Student: The target is UPF0102 protein H0V09_08110, from bacteria, and its surface mixes charged and greasy side chains. How can a two-helix minibinder bury the grease without stranding the charges?

Target: MTPDGLCHGARELGNDGESAAALYLESRGFRIAARNLRIGRTEVDLVARKRGTLVFCEVKTRRSARLGLPELAVNARKQQRLLRAAAAYLARHPPAGEVRFDVISVVEDDRGHLRVRHIEGAFRPW

Starting binder: QPKEEFEAMLKFLEYLLKKMIREFERARSNGGPNKEEDRKFFKRLKSFVKFFLKAIKEFKEELKEEQ

Tutor: Every structure and binding outcome here is computed rather than measured. The starting binder, our initial running best, has no reliably modelled position on the target.

Student: On the binder, is Y15L+L16F+E62M a good or bad idea for binding?

Tutor: Bad; predicted binding drops. The first helix trades an aromatic ring between positions and the second loses an acid, but neither design docks convincingly, so contacts cannot explain it.

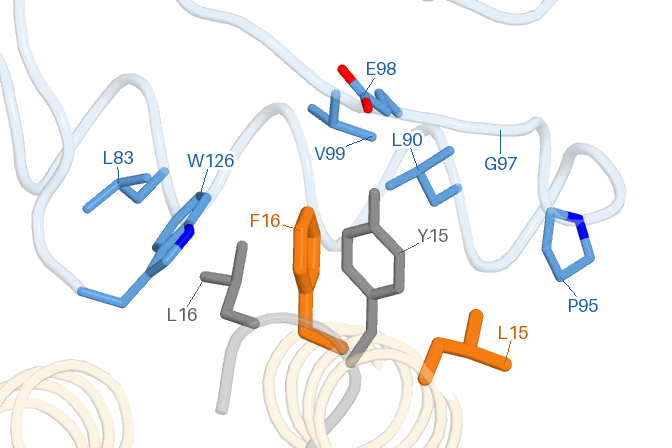
Y15L and L16F near target L90, P95 and W126, with old side chains gray, new ones orange and target residues blue. In every panel, a dashed line is a polar contact in that particular model; the text goes by what most predictions agree on, which may be fewer bonds.

Student: Would R44A+K54N be worth keeping?

Tutor: Not especially; predicted binding hardly moves. Removing two positive charges from the second helix leaves the placement uncertain, and we keep the start.

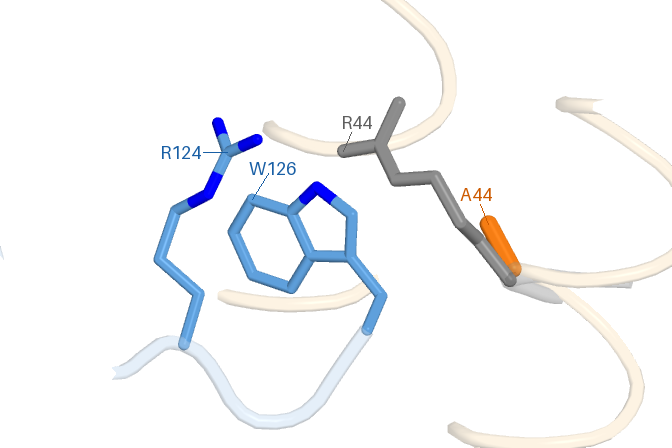
R44A beside target R124 and W126.

Student: Does F12A+R44Q+E58M+E62V help or hurt?

Tutor: It hurts, in the model. A ring and three charges go, with no dependable interface to show which matters.

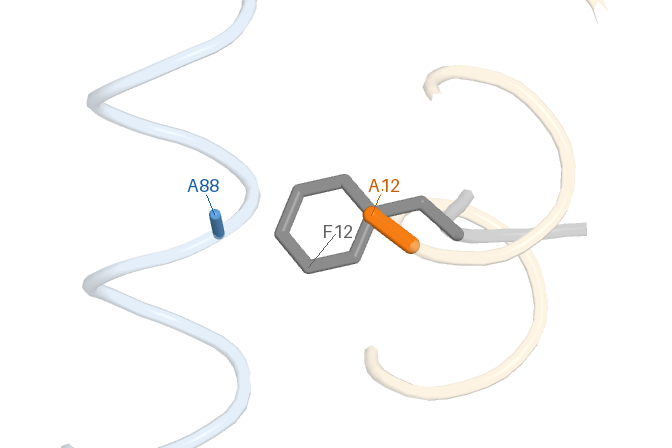
F12A near target A88, with the old binder overlaid on the new pose.

Student: Is E23F+F59Q a weaker or stronger partner?

Tutor: Weaker, the prediction suggests. The first helix gains a ring and the second loses one, but docking stays too uncertain to say why.

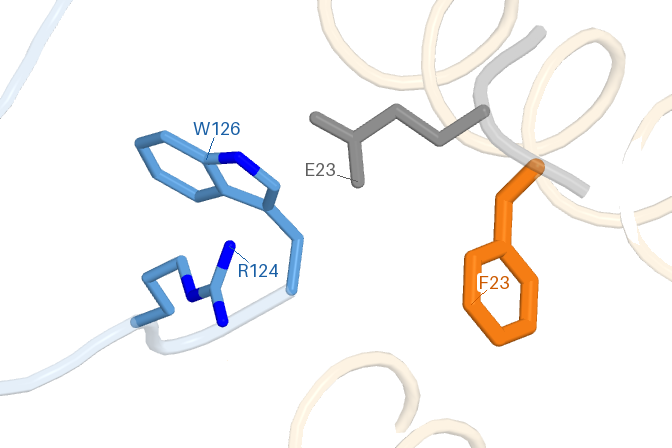
E23F near target R124 and W126.

Student: Good idea or bad, M9N+F51I+E58M?

Tutor: Bad; computed binding falls. Position 9 turns polar, 51 shrinks and 58 loses its charge, again without trustworthy contacts.

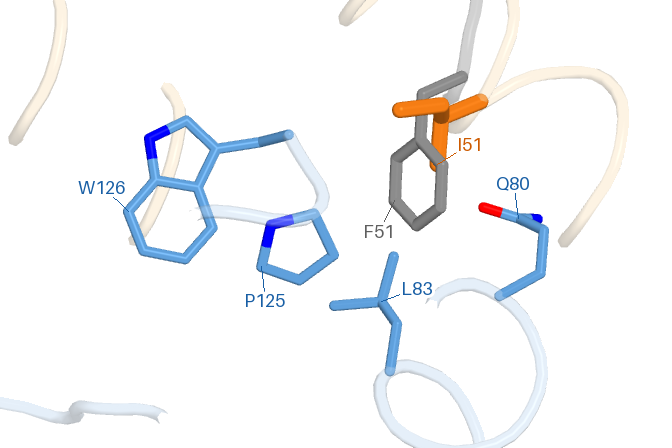
F51I amid target Q80, L83, P125 and W126.

Student: Should we adopt F12S+Y15M+E58R+E65K?

Tutor: No, predicted binding declines. Two rings disappear and two acids become bases. The placement remains unresolved, so the start stands.

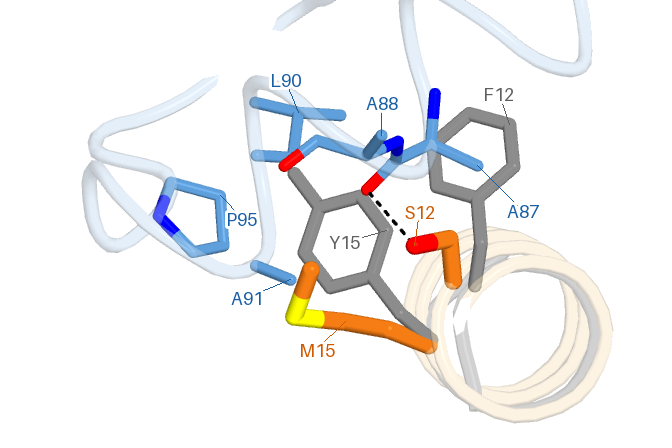
F12S and Y15M near target A87, L90 and P95, with the old binder overlaid on the new pose.

Student: Does M20R+F48I help or hurt?

Tutor: It helps greatly in the prediction, becoming the running best. A well-defined complex appears: binder R20 forms a salt bridge with target E98, and I48 rests against target W126. Charge pairing may orient the helices, while the smaller isoleucine may fit better beside tryptophan; neither change is tested alone.

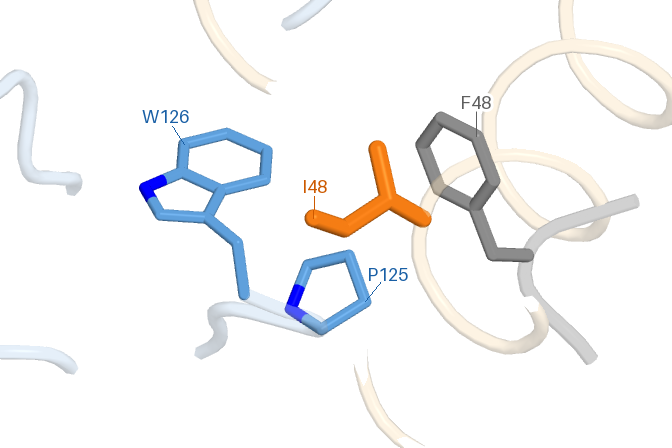
F48I beside target P125 and W126.

Student: Is E5F+F59W weaker or stronger?

Tutor: Predicted far weaker, with no reliable docking left. In the running best, binder E5 pairs with target R84, and F59 lies against that same arginine. Removing the acid and adding bulk may leave R84 crowded and short of a partner.

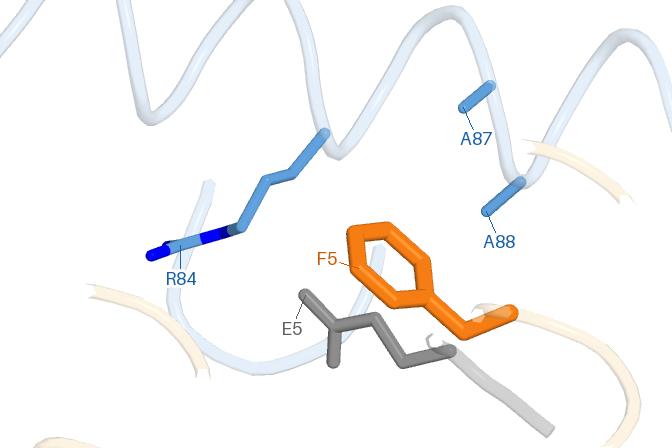
E5F near target R84, A87 and A88.

Student: Is Y15F+E62D a good idea?

Tutor: Neither good nor bad; predicted binding holds steady, and we leave it aside. F15 still touches target P95 but, lacking the hydroxyl, loses the hydrogen bond to G97's backbone. The shorter D62 keeps salt bridges to target R41 and R84 while losing R81. Those losses seem tolerable here.

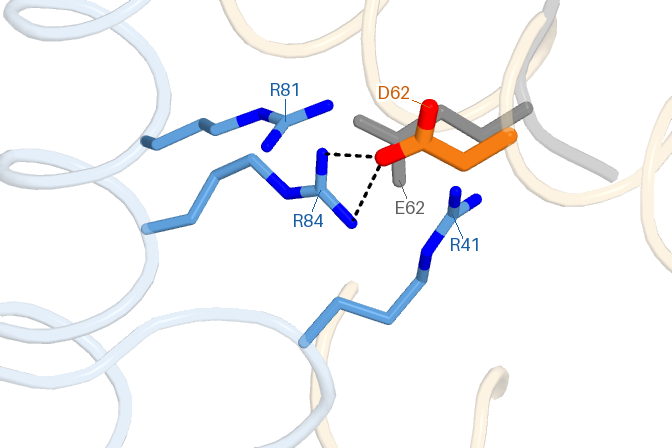
E62D facing target R41, R81 and R84.

Student: Would M9Q+S47Y+F51L be worth keeping?

Tutor: No, predicted binding declines sharply and the docking becomes uncertain. In the running best, M9 leans on target R84, S47 hydrogen-bonds to P125's backbone, and F51 spans a patch including L83, F123, P125 and W126. Leucine may underfill that patch, or tyrosine may crowd its edge.

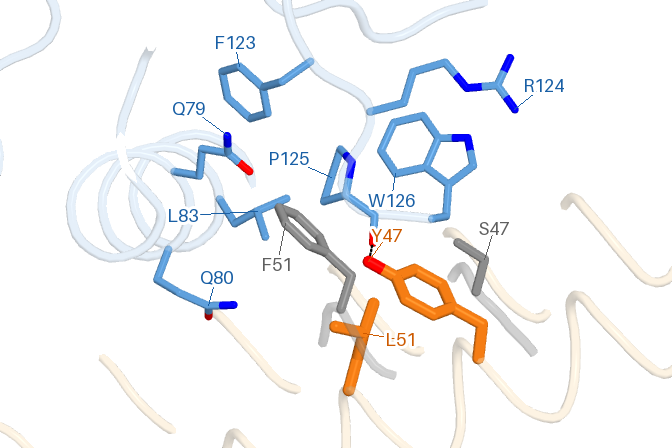
F51L and S47Y near target L83, F123, P125 and W126.

Student: Does M9L+Y15H+K54A+E58D help or hurt?

Tutor: It helps predicted binding and becomes the running best. L9 adds target A87 to methionine's contact with R84. Where E58 only grazed target Q80, D58 forms salt bridges with R77 and R84. H15 gives up tyrosine's contacts, A54 mostly withdraws from Q80, and binder R20 trades E98 for W126's backbone. Added packing and less positive charge near the arginines plausibly outweigh the losses.

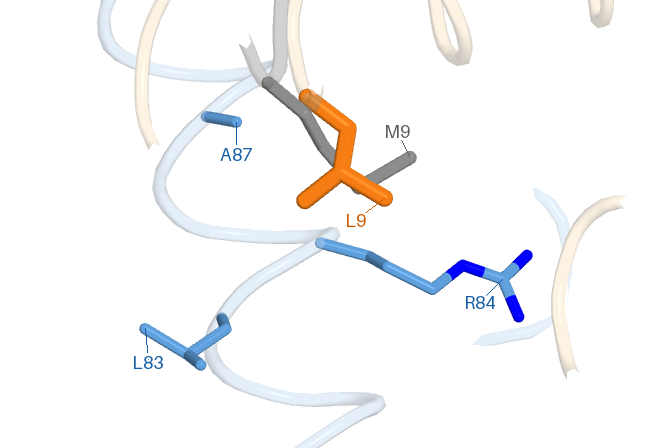
M9L beside target L83, R84 and A87.

Student: Is A8Q+F12L+F51H a weaker or stronger partner?

Tutor: Much weaker, by prediction. Q8 presses against target A87, A88 and A91, which alanine only brushed. L12 loses phenylalanine's reach to V99, and H51 keeps only faint contact where F51 sat against L83 and P125. Thinner hydrophobic packing is a likely cost.

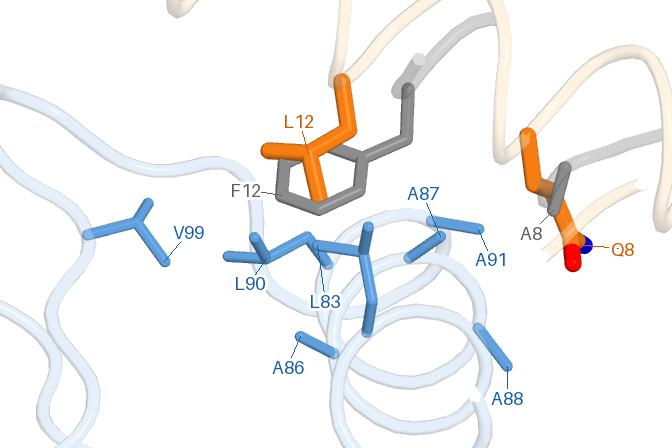
F12L and A8Q near target A87, L90, A91 and V99.

Student: Good idea or bad, A8Q+E62D?

Tutor: Bad; predicted binding plunges and no clear placement survives. In the running best, A8 sits by the target's alanines and E62 pairs with R81 and R84. Since D62 was tolerated earlier, I suspect glutamine is too large at 8, though the background differs.

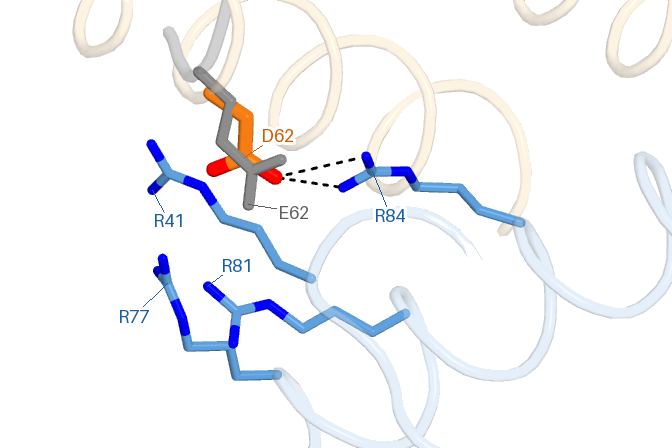
E62D near target R41, R77, R81 and R84.

Student: Should we adopt K19M+D58Q+F59A?

Tutor: Yes, predicted binding improves, making it the running best. M19 exchanges lysine's salt bridge to target E98 for packing against G97 and E98. Q58 replaces aspartate's salt bridges with hydrogen bonds to Q80, R84 and the backbone of R77 and R81. A59 still touches R84, and binder E5 regains its salt bridge there. Less bulk and a versatile amide may let the helices seat better, though the credit cannot be divided.

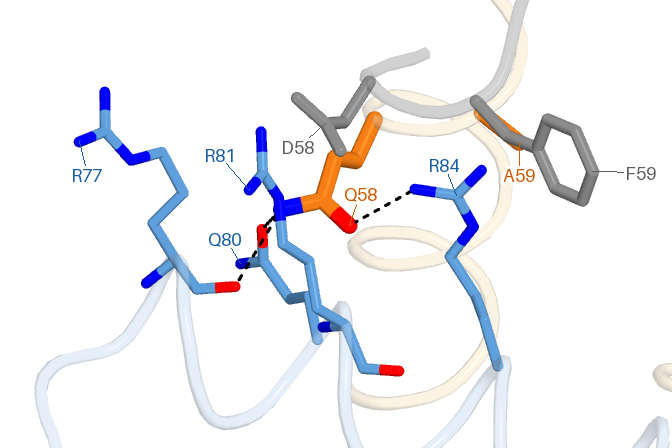
D58Q and F59A beside target R77, Q80, R81 and R84.

Student: Does A8Q+R44Q+F52I help or hurt?

Tutor: It hurts badly in the model, which can no longer place the binder reliably. In the running best, A8 meets target A87, R44 lies against W126, and F52 against L83. Glutamine at 8 is again suspect, but all three contacts are disturbed together.

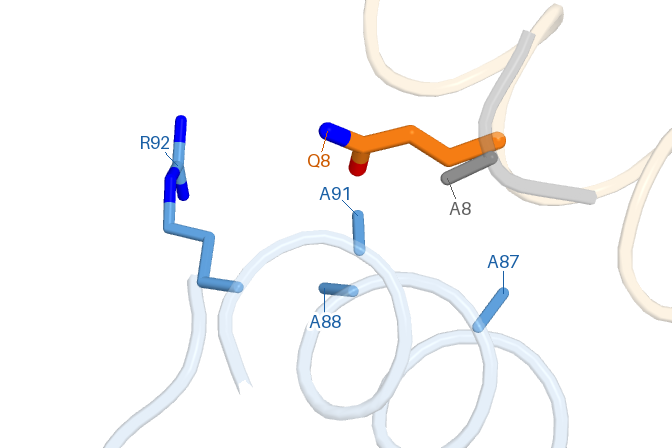
A8Q near target A87, A88, A91 and R92.

Student: Is E5D+R44H weaker or stronger?

Tutor: Far weaker, the prediction indicates. D5 loses glutamate's salt bridge to target R84, and H44 merely skims P125 instead of lying against W126. Binder Q58 and A59 lose contacts too. Both replacements keep some of the original chemistry, so lost reach may be the cause.

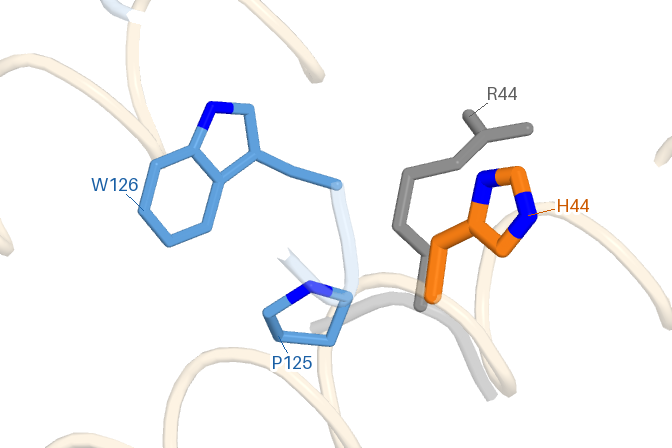
R44H beside target P125 and W126.

Student: Is E5W+F12V+E23Y+E62V a good or bad idea?

Tutor: Bad; predicted binding falls steeply, leaving no credible docking. E23 has no lasting target contact to lose, but E5 and E62 supply salt bridges to the target's arginines, and valine probably cannot cover F12's patch of L83, A87, L90, V99 and W126.

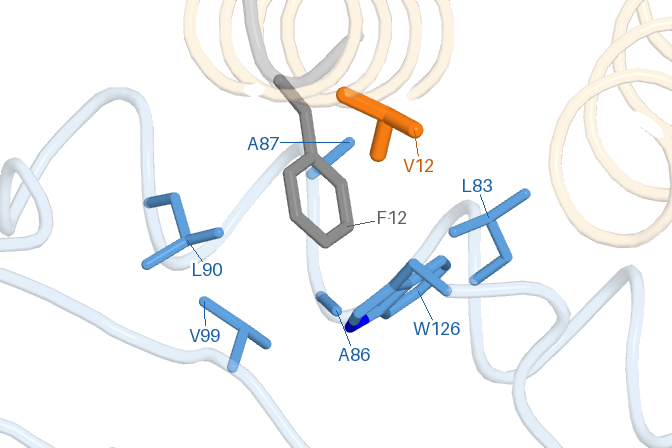
F12V near target L83, L90, V99 and W126, with the variant overlaid on the earlier design's pose.

Student: Which design comes out best overall?

Tutor: The one accumulating M20R+F48I, M9L+Y15H+K54A+E58D and K19M+D58Q+F59A. Its interface is confidently modelled, and it is predicted to bind far better than the start.

Final binder: QPKEEFEALLKFLEHLLKMRIREFERARSNGGPNKEEDRKFFKRLKSIVKFFLAAIKQAKEELKEEQ

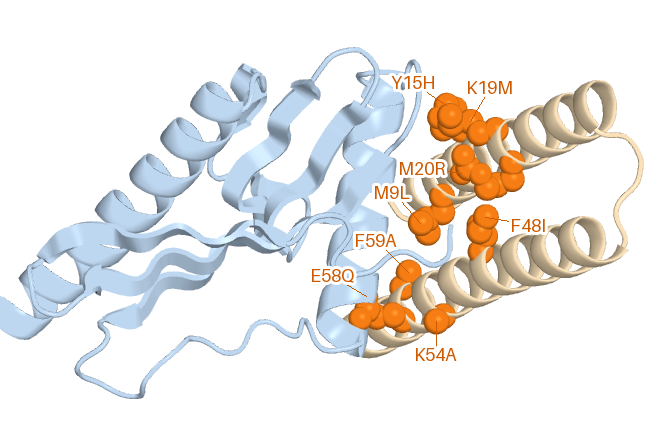
The whole final complex, with the target pale blue, the binder pale orange and side chains differing from the start as orange spheres.

Student: So what does this target want from a binder?

Tutor: The predictions favor a hydrophobic center with polar edges. Binder F12 and F51 spread their rings across target L83 and W126, supported by L9, L16, I48, F52 and the long R44. Acids at 5, 62, 65 and 66 meet target R41, R81 and R84, with Q58 hydrogen-bonding nearby. H15, M19 and R20 engage the target loop from P95 to E98. Alanines at 8, 54, 55 and 59 suit the close approach to the target helix.

Most changes come in groups, so single-position lessons are inferences. Still, the predictions favor avoiding smaller residues at 12 and 51, glutamine at 8, and shortening or removing the glutamate at 5.